# Reading a nanobody interface with an ArsR family regulator

The starting design is a 125-residue nanobody (VHH), modelled with its three binding loops, CDR1 to CDR3, against helices and loops of an ArsR family transcriptional regulator from Pleomorphomonas.

Target sequence: MTDFATRVREEARLIILRTLAGEASASSNSSLLQSALESWGISKSREWVHAELRQLADVGAVTAEAQGSVLLVTLTQRGLDHVDRKIALDGVKRPSLSIV

Starting design: QVQLVESGGGSVQAGGSLRLSCAASGSIIDFSQVGWFRQAPGKEREGVAALLVLFGNTYYANSVKGRFTVSLDNAKNTVYLQMNSLKPEDTALYYCAASEEAFKGLEGLGKSQYWGQGTQVTVSA

In silico complex, binder last:
């Protein structure tokens, strides 16, 4: 991985998974996830966010279902396992090792 | 295997300025977050400033806001901490830190994987 756009996508994908992992229901929607990304300085269109969510679904990290203008998104066990470093999903930033 | 080497510390009178530098042996752009810690004698290490490498967001401890600025020069592979309006309370050993994962704020900066050996800053009254 070397280009800027690819690095941004990989970072955003991990942020999405961590955001979902922090939700009590492990679920959110694309509008809320777009806002979460904006709080990190990642200002992207809804369409960009939808493309990233579908890529995460393609690797099995989330489920994504269309509901009106947004996607309903739920973290899968596979996505959680990536966050916990039990597996490594292609195209998603690998979480750092935690001392805690 | 990244090594971080700080420089630019020294002694200065209150109200003065210093700029700390942190040179990385690897590519600094490969990290998600860089930042600065400090530790005064007899005190716990505290986060001072952090910068998100890809996004440019910066975070500061309340005690240094408006006086310190963290920045990154990708061409020089160096992280800087500009310290203005220095106070005796700023006397500490300042450490550069780098993390492979981004965290919002200073809260997660302590989980950084790479640390420098530190550079001493002494501010006399």
């Amino acid at each position: 991985m070397t280009d800027f756009a690819t690095r941004v996508r990989e970072e955003a994908r991990l942020i999405i998974l961590r955001t979902l992992a922090g939700e009590a229901s492990a679920s959110s929607n694309s509008s809320l996830l777009q806002s979460a990304l904006e709080s990190w300085g990642i200002s992207k269109s809804r369409e960009w966010v939808h493309a990233e969510l579908r890529q995460l679904a393609d690797v099995g990290a989330v489920t994504a279902e269309a509901q009106g203008s947004v996607l309903l998104v739920t973290l899968t066990q596979r996505g959680l396992d990536h966050v916990d470093r039990k597996i490594a999903l292609d195209g998603v930033k690998r979480p750092s090792l935690s001392i805690v | 295997q990244v090594q971080l080497v700080e420089s630019g510390g020294g002694s200065v009178q209150a109200g003065g300025s210093l700029r700390l530098s942190c040179a990385a042996s690897g590519s600094i752009i490969d990290f998600s977050q860089v930042g600065w810690f400090r530790q005064a004698p007899g005190k716990e290490r505290e986060g001072v400033a952090a910068l998100l490498v890809l996004f440019g967001n910066t975070y500061y401890a309340n005690s240094v806001k408006g006086r310190f600025t963290v920045s990154l020069d990708n061409a020089k592979n160096t992280v800087y901490l500009q310290m203005n309006s220095l106070k005796p309370e700023d006397t500490a050993l300042y450490y550069c830190a780098a993390s492979e994962e981004a965290f919002k704020g200073l809260e997660g900066l302590g989980k950084s994987q790479y640390w420098g050996q530190g550079t001493q800053v002494t501010v006399s009254a």

Numbering is sequential along each chain and follows no antibody scheme. In CDR1, S32 hydrogen-bonds to target E11 and K93. In CDR2, L54 and F55 cover the target helix carrying F4, R7, V8 and E11. In CDR3, A102 and K104 lie against target W40, while E101 reaches target R18 and S96.

All structures and outcomes here are computed predictions, untested by experiment. Each variant is built on the template, meaning the best design so far.

## The loops facing target W40 and the first helix

Problem: Is A102V predicted to harm or help the complex?

Solution: It is predicted to harm it. Binder A102 rests against target W40, and with valine the nanobody has no reliable placement. A branched side chain may fit poorly here.

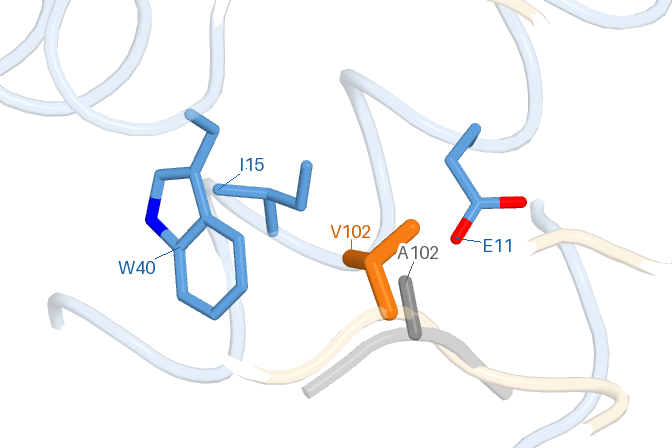
A102V near target E11, I15 and W40, with the old side chain gray, the new one orange and target residues blue. Throughout, dashed lines are the polar contacts of just the one model drawn; the text goes by what most predictions agree on, which may be fewer bonds.

Problem: Is the D30E variant a stronger predicted binder than the template?

Solution: No, it is about equivalent. Both acidic side chains only graze target R7 from CDR1, so the extra length seems to offer little. D30 stays.

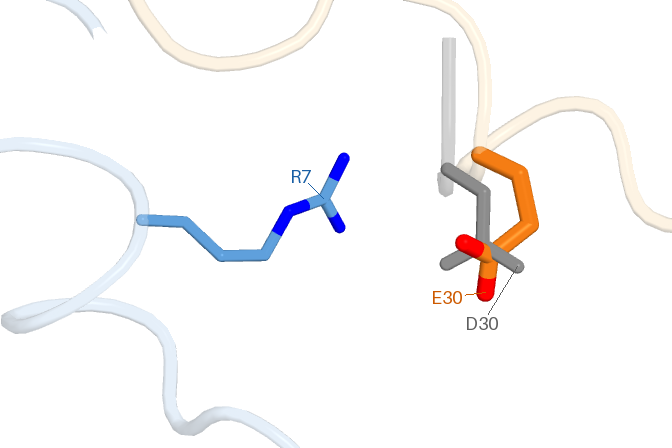
D30E beside target R7.

Problem: Could L54W+A102M+K104L cost the binder some of its modelled grip?

Solution: Yes, the predicted grip loosens. In the template, L54 covers target F4, R7 and E11, A102 and K104 meet target W40, and K104 hydrogen-bonds to target S39. Leucine's side chain cannot make that bond, and the other edits add bulk. The variant's position is uncertain, and no single edit can be blamed.

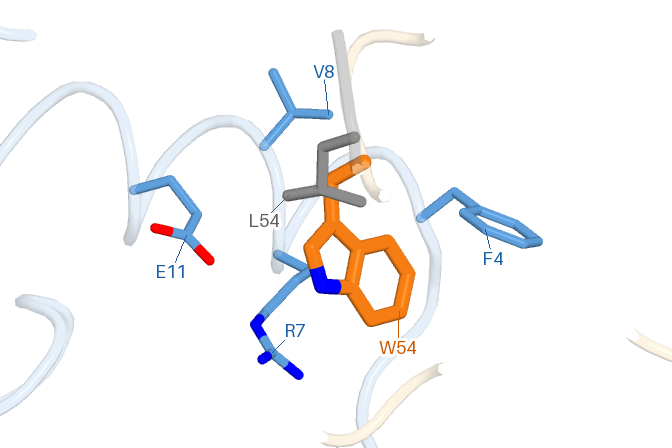
L54W with target F4, R7, V8 and E11.

Problem: Does L54G+E101G+F103L hurt predicted binding?

Solution: Yes, it hurts. Glycine removes both the L54 side chain on the target helix and the E101 side chain that forms a salt bridge with target R18. Binder F103 only brushes target W40 and S96 beforehand. Lost packing and added flexibility are plausible causes, but there is no dependable bound arrangement to inspect.

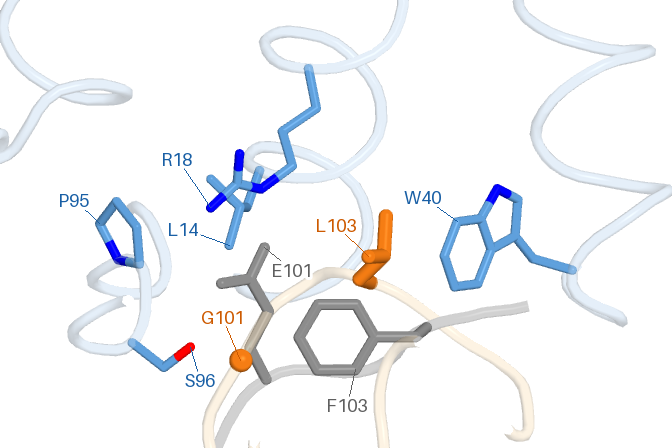
E101G and F103L, laid onto the earlier design's pose, with target L14, R18, W40, P95 and S96.

Problem: In predicted binding, is L54Y+E107K+K111L an improvement or a regression?

Solution: An improvement, and all three edits enter the template. Binder L54 meets target F4, R7 and E11, whereas Y54 meets F4, R7 and V8. In CDR3, position 107 has no lasting target contact in either form, and L111 skims target I99 and V100 where K111 rests on V100.

Elsewhere, binder D30 gains a salt bridge with target R7, and binder E101 trades packing against target L14 for S96. An aromatic ring may suit the hydrophobic patch at target F4 and V8, although the edits' contributions cannot be separated.

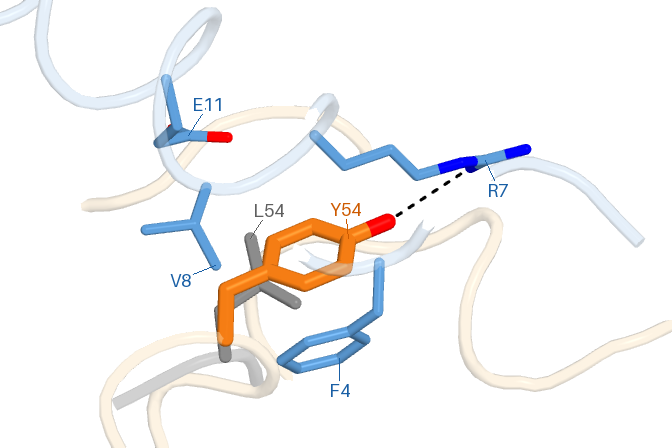
L54Y with target F4, R7, V8 and E11.

## Around target S39 and W40

Problem: Is A102G expected to be harmful or helpful to the complex?

Solution: Harmful. Binder A102 makes only light contact with target E11, W40 and K93 in this template, yet the glycine variant cannot be placed with confidence. Alanine may help hold the shape of CDR3.

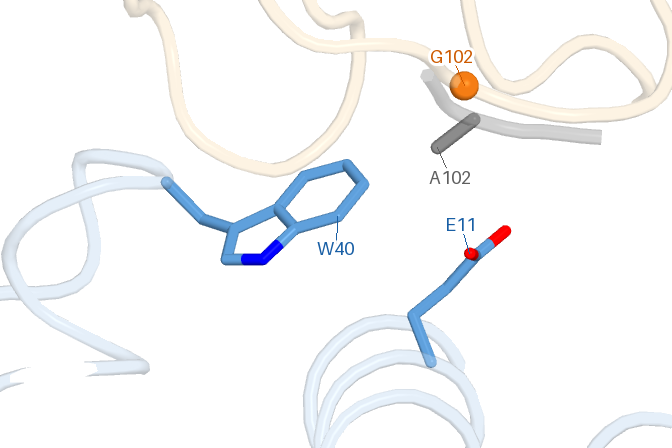
A102G near target E11 and W40.

Problem: Is A102V a stronger predicted binder than the Y54-bearing template?

Solution: No, weaker. Valine sits against target W40 where alanine only grazes it, so the contacts alone do not explain the loss.

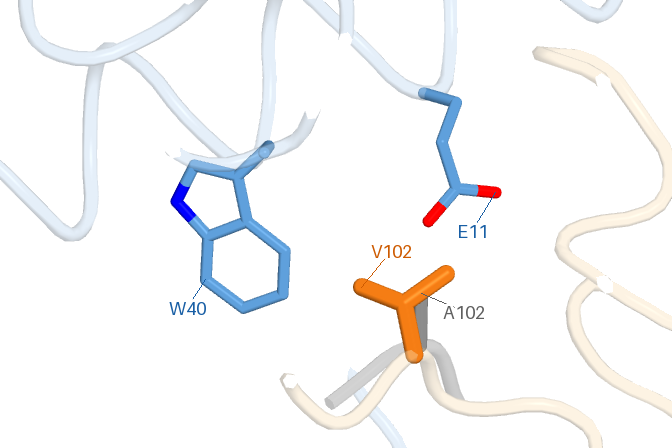
A102V near target E11 and W40.

Problem: Could K104P cost the binder some predicted grip?

Solution: Yes, the modelled grip loosens greatly. Binder K104 hydrogen-bonds to target S39 and lies along W40, while the variant has no well-defined placement. Proline cannot donate a hydrogen bond and restricts the backbone, and either may matter.

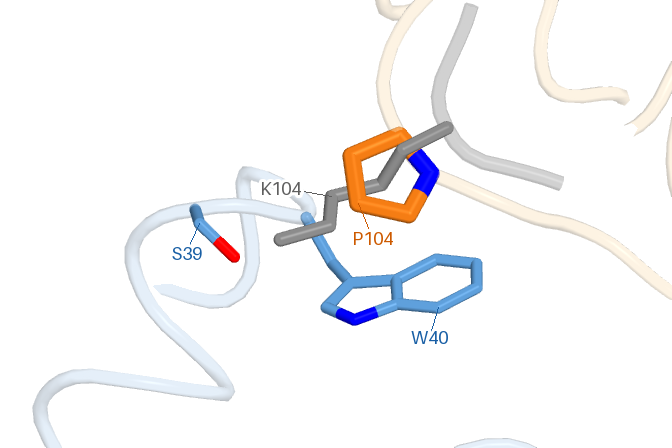
K104P beside target S39 and W40.

Problem: Is L52H expected to hurt binding?

Solution: Yes, predicted binding suffers. In CDR2, L52 scarcely reaches target W40, whereas histidine presses against it and hydrogen-bonds to its backbone. However, binder F55 loses its packing with target V8, which may outweigh the new bond.

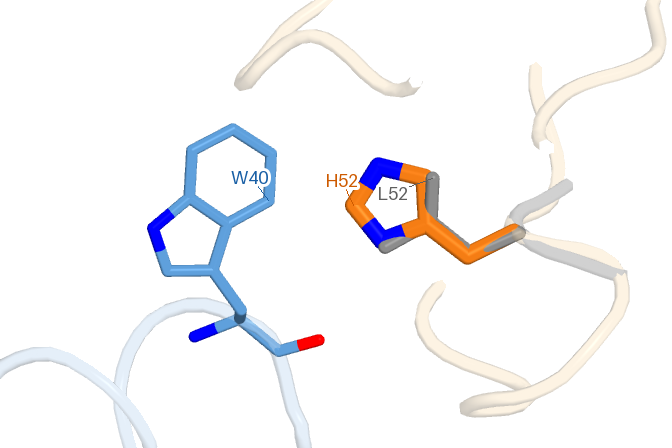
L52H beside target W40.

## The target's C-terminal loop

Problem: For modelled binding, is E101D a step forward or back from the template?

Solution: A large step forward, and D101 joins the template. Binder E101 has a salt bridge with target R18, packing with P95 and S96, and hydrogen bonds to S96. The shorter aspartate gives up the salt bridge, keeps the bond to the backbone of target S96, and nestles against S96 and I99.

Binder Y59 also gains packing with target W40, and binder F103 with target I99. The shorter side chain may let the surrounding surfaces settle closer together.

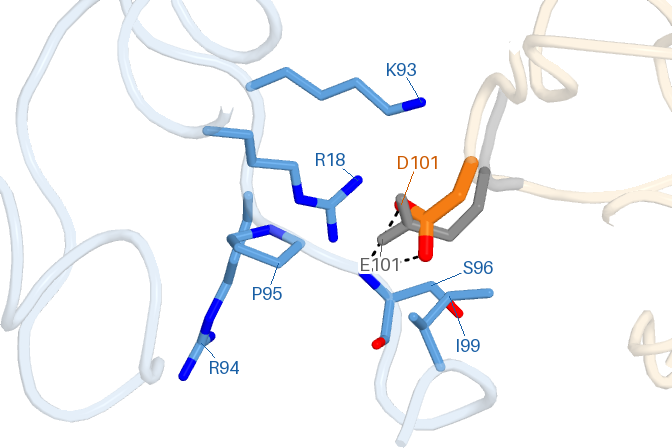
E101D with target R18, K93, R94, P95, S96 and I99.

## Across the face from target F4 to I99

Problem: With D101 in place, is K104P predicted to harm or help the complex?

Solution: It is predicted to harm it severely. Proline still meets target W40 but loses lysine's hydrogen bond and packing with target S39. Binder I29 also loses the packing it has with target R7 in this template. Touching W40 is apparently not enough at position 104.

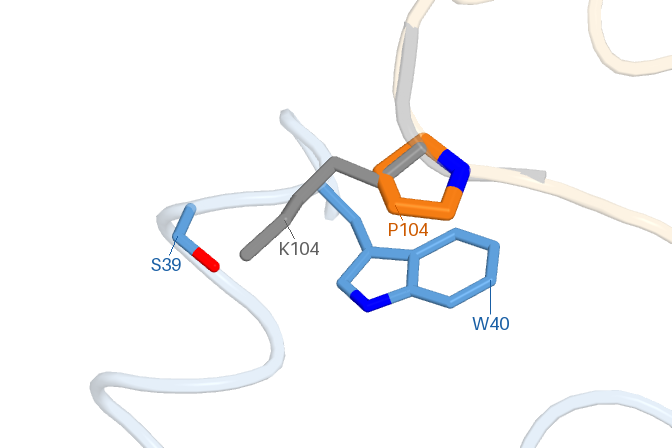
K104P with target S39 and W40.

Problem: Is S32R+Y54W+F55W expected to bind more strongly than the template?

Solution: No, predicted binding is far weaker. Binder S32 hydrogen-bonds to target E11 and K93, while Y54 and F55 together cover target F4, R7, V8, E11, A12 and I42. Every replacement is larger, which suggests crowding, but the variant's placement is too uncertain to show it.

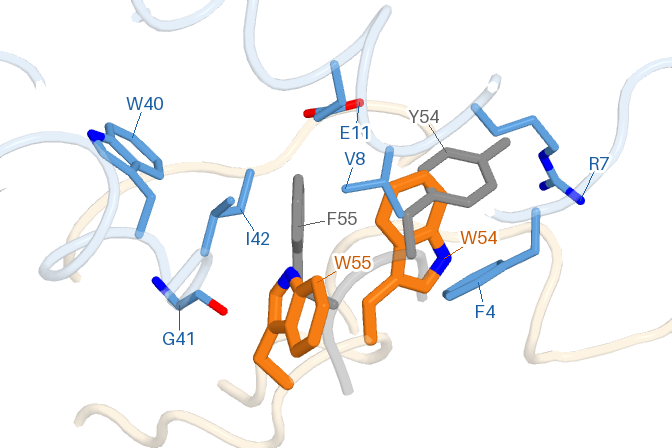
Y54W and F55W with target F4, R7, V8, E11, W40, G41 and I42.

Problem: Could A102V cost the D101-bearing template some of its modelled grip?

Solution: Yes, the predicted grip loosens sharply. Valine keeps alanine's contact with target W40 and adds I15, and binder L111 settles onto target V100. But binder D101 loses its bond to the backbone of target S96, and binder I29 and Y59 lose packing with target R7 and W40, respectively. The extra bulk may wedge the interface out of alignment.

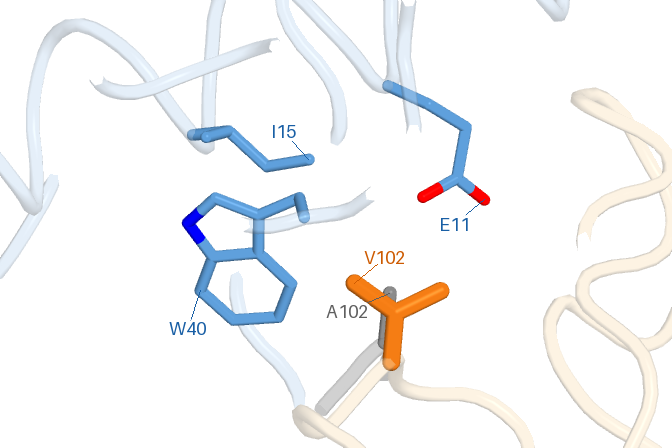
A102V with target E11, I15 and W40.

Problem: Does L52Y+F103D+Q113D hurt computed binding?

Solution: Yes, badly. In the template, L52 rests on target I42, F103 rests on target I99, and Q113 skims target S98. No trustworthy arrangement emerges for the variant. Placing a charge beside hydrophobic I99 could be costly, though the other edits may contribute.

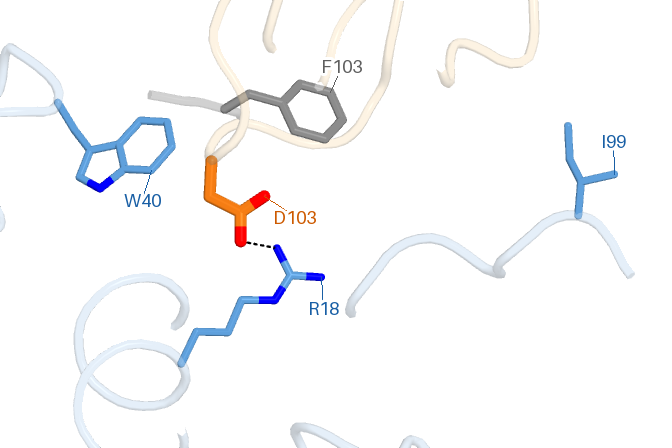
F103D with target R18, W40 and I99.

Problem: Does I29L improve on the template's predicted binding or fall behind it?

Solution: It improves on it greatly and is carried forward. Both CDR1 residues hydrogen-bond through their backbone to target R7, but isoleucine packs against R7 and leucine against target F4. Binder D30 loses its salt bridge with R7. Leucine branches farther from the backbone, which may allow a better hydrophobic fit with F4.

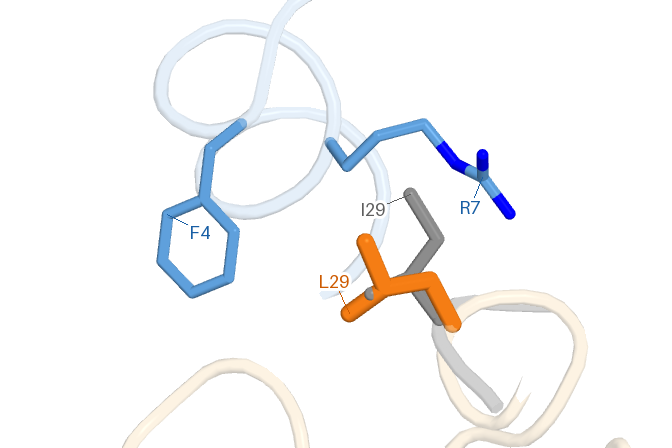
I29L beside target F4 and R7.

Problem: With L29 in place, is A102G harmful or helpful to the modelled complex?

Solution: Very harmful. The methyl group that meets target W40 is gone, and the binding position becomes uncertain. Together with the valine results, this suggests a narrow size tolerance at binder position 102.

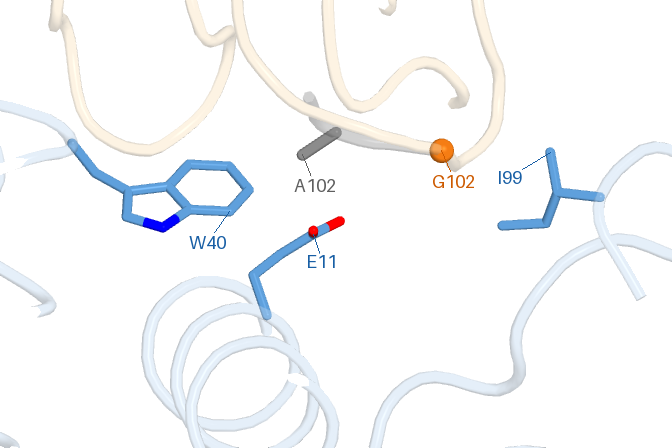
A102G, laid onto the earlier design's pose, with target E11, W40 and I99.

## The whole interface

The best design carries I29L+L54Y+E101D+E107K+K111L. It is predicted to bind far better than the start, with a confidently modelled interface.

Final design: QVQLVESGGGSVQAGGSLRLSCAASGSILDFSQVGWFRQAPGKEREGVAALLVYFGNTYYANSVKGRFTVSLDNAKNTVYLQMNSLKPEDTALYYCAASEDAFKGLKGLGLSQYWGQGTQVTVSA

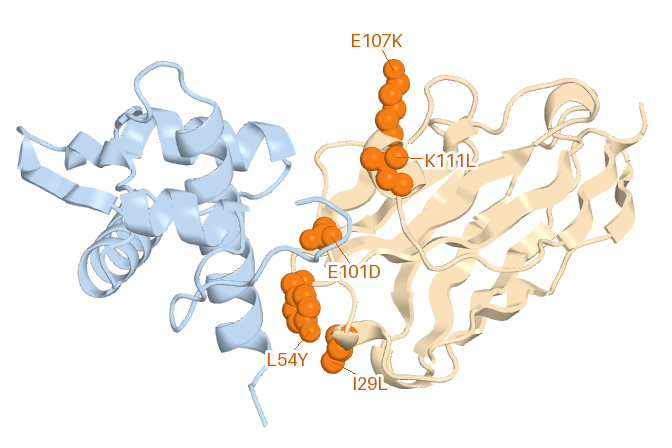
The final complex, with the target pale blue, the binder pale orange and side chains that differ from the start as orange spheres.

Against the target's first helix, the predictions favor hydrophobic and aromatic cover. Binder L29 meets target F4, binder Y54 spans target F4, R7, V8 and E11, and binder F55 extends the patch to target A12 and I42. Support for Y54 comes from a combined edit. The small, polar binder S32 links target E11 and K93.

Around target W40, they favor alanine at binder position 102 and a hydrogen-bonding lysine at 104, facing target S39. Binder N57 and Y59 bond to the W40 backbone, and binder L52 lies against target I42. Along the target's C-terminal loop, they favor the short binder D101 beside target S96, with binder F103 covering target I99.

The predictions argue against glycine or valine at 102, proline at 104 and histidine at 52. Combinations that enlarge positions 32, 54 and 55 together, or that include aspartate at 103, also fare poorly. Overall, they favor a snug fit across the whole interface, even at the cost of a salt bridge.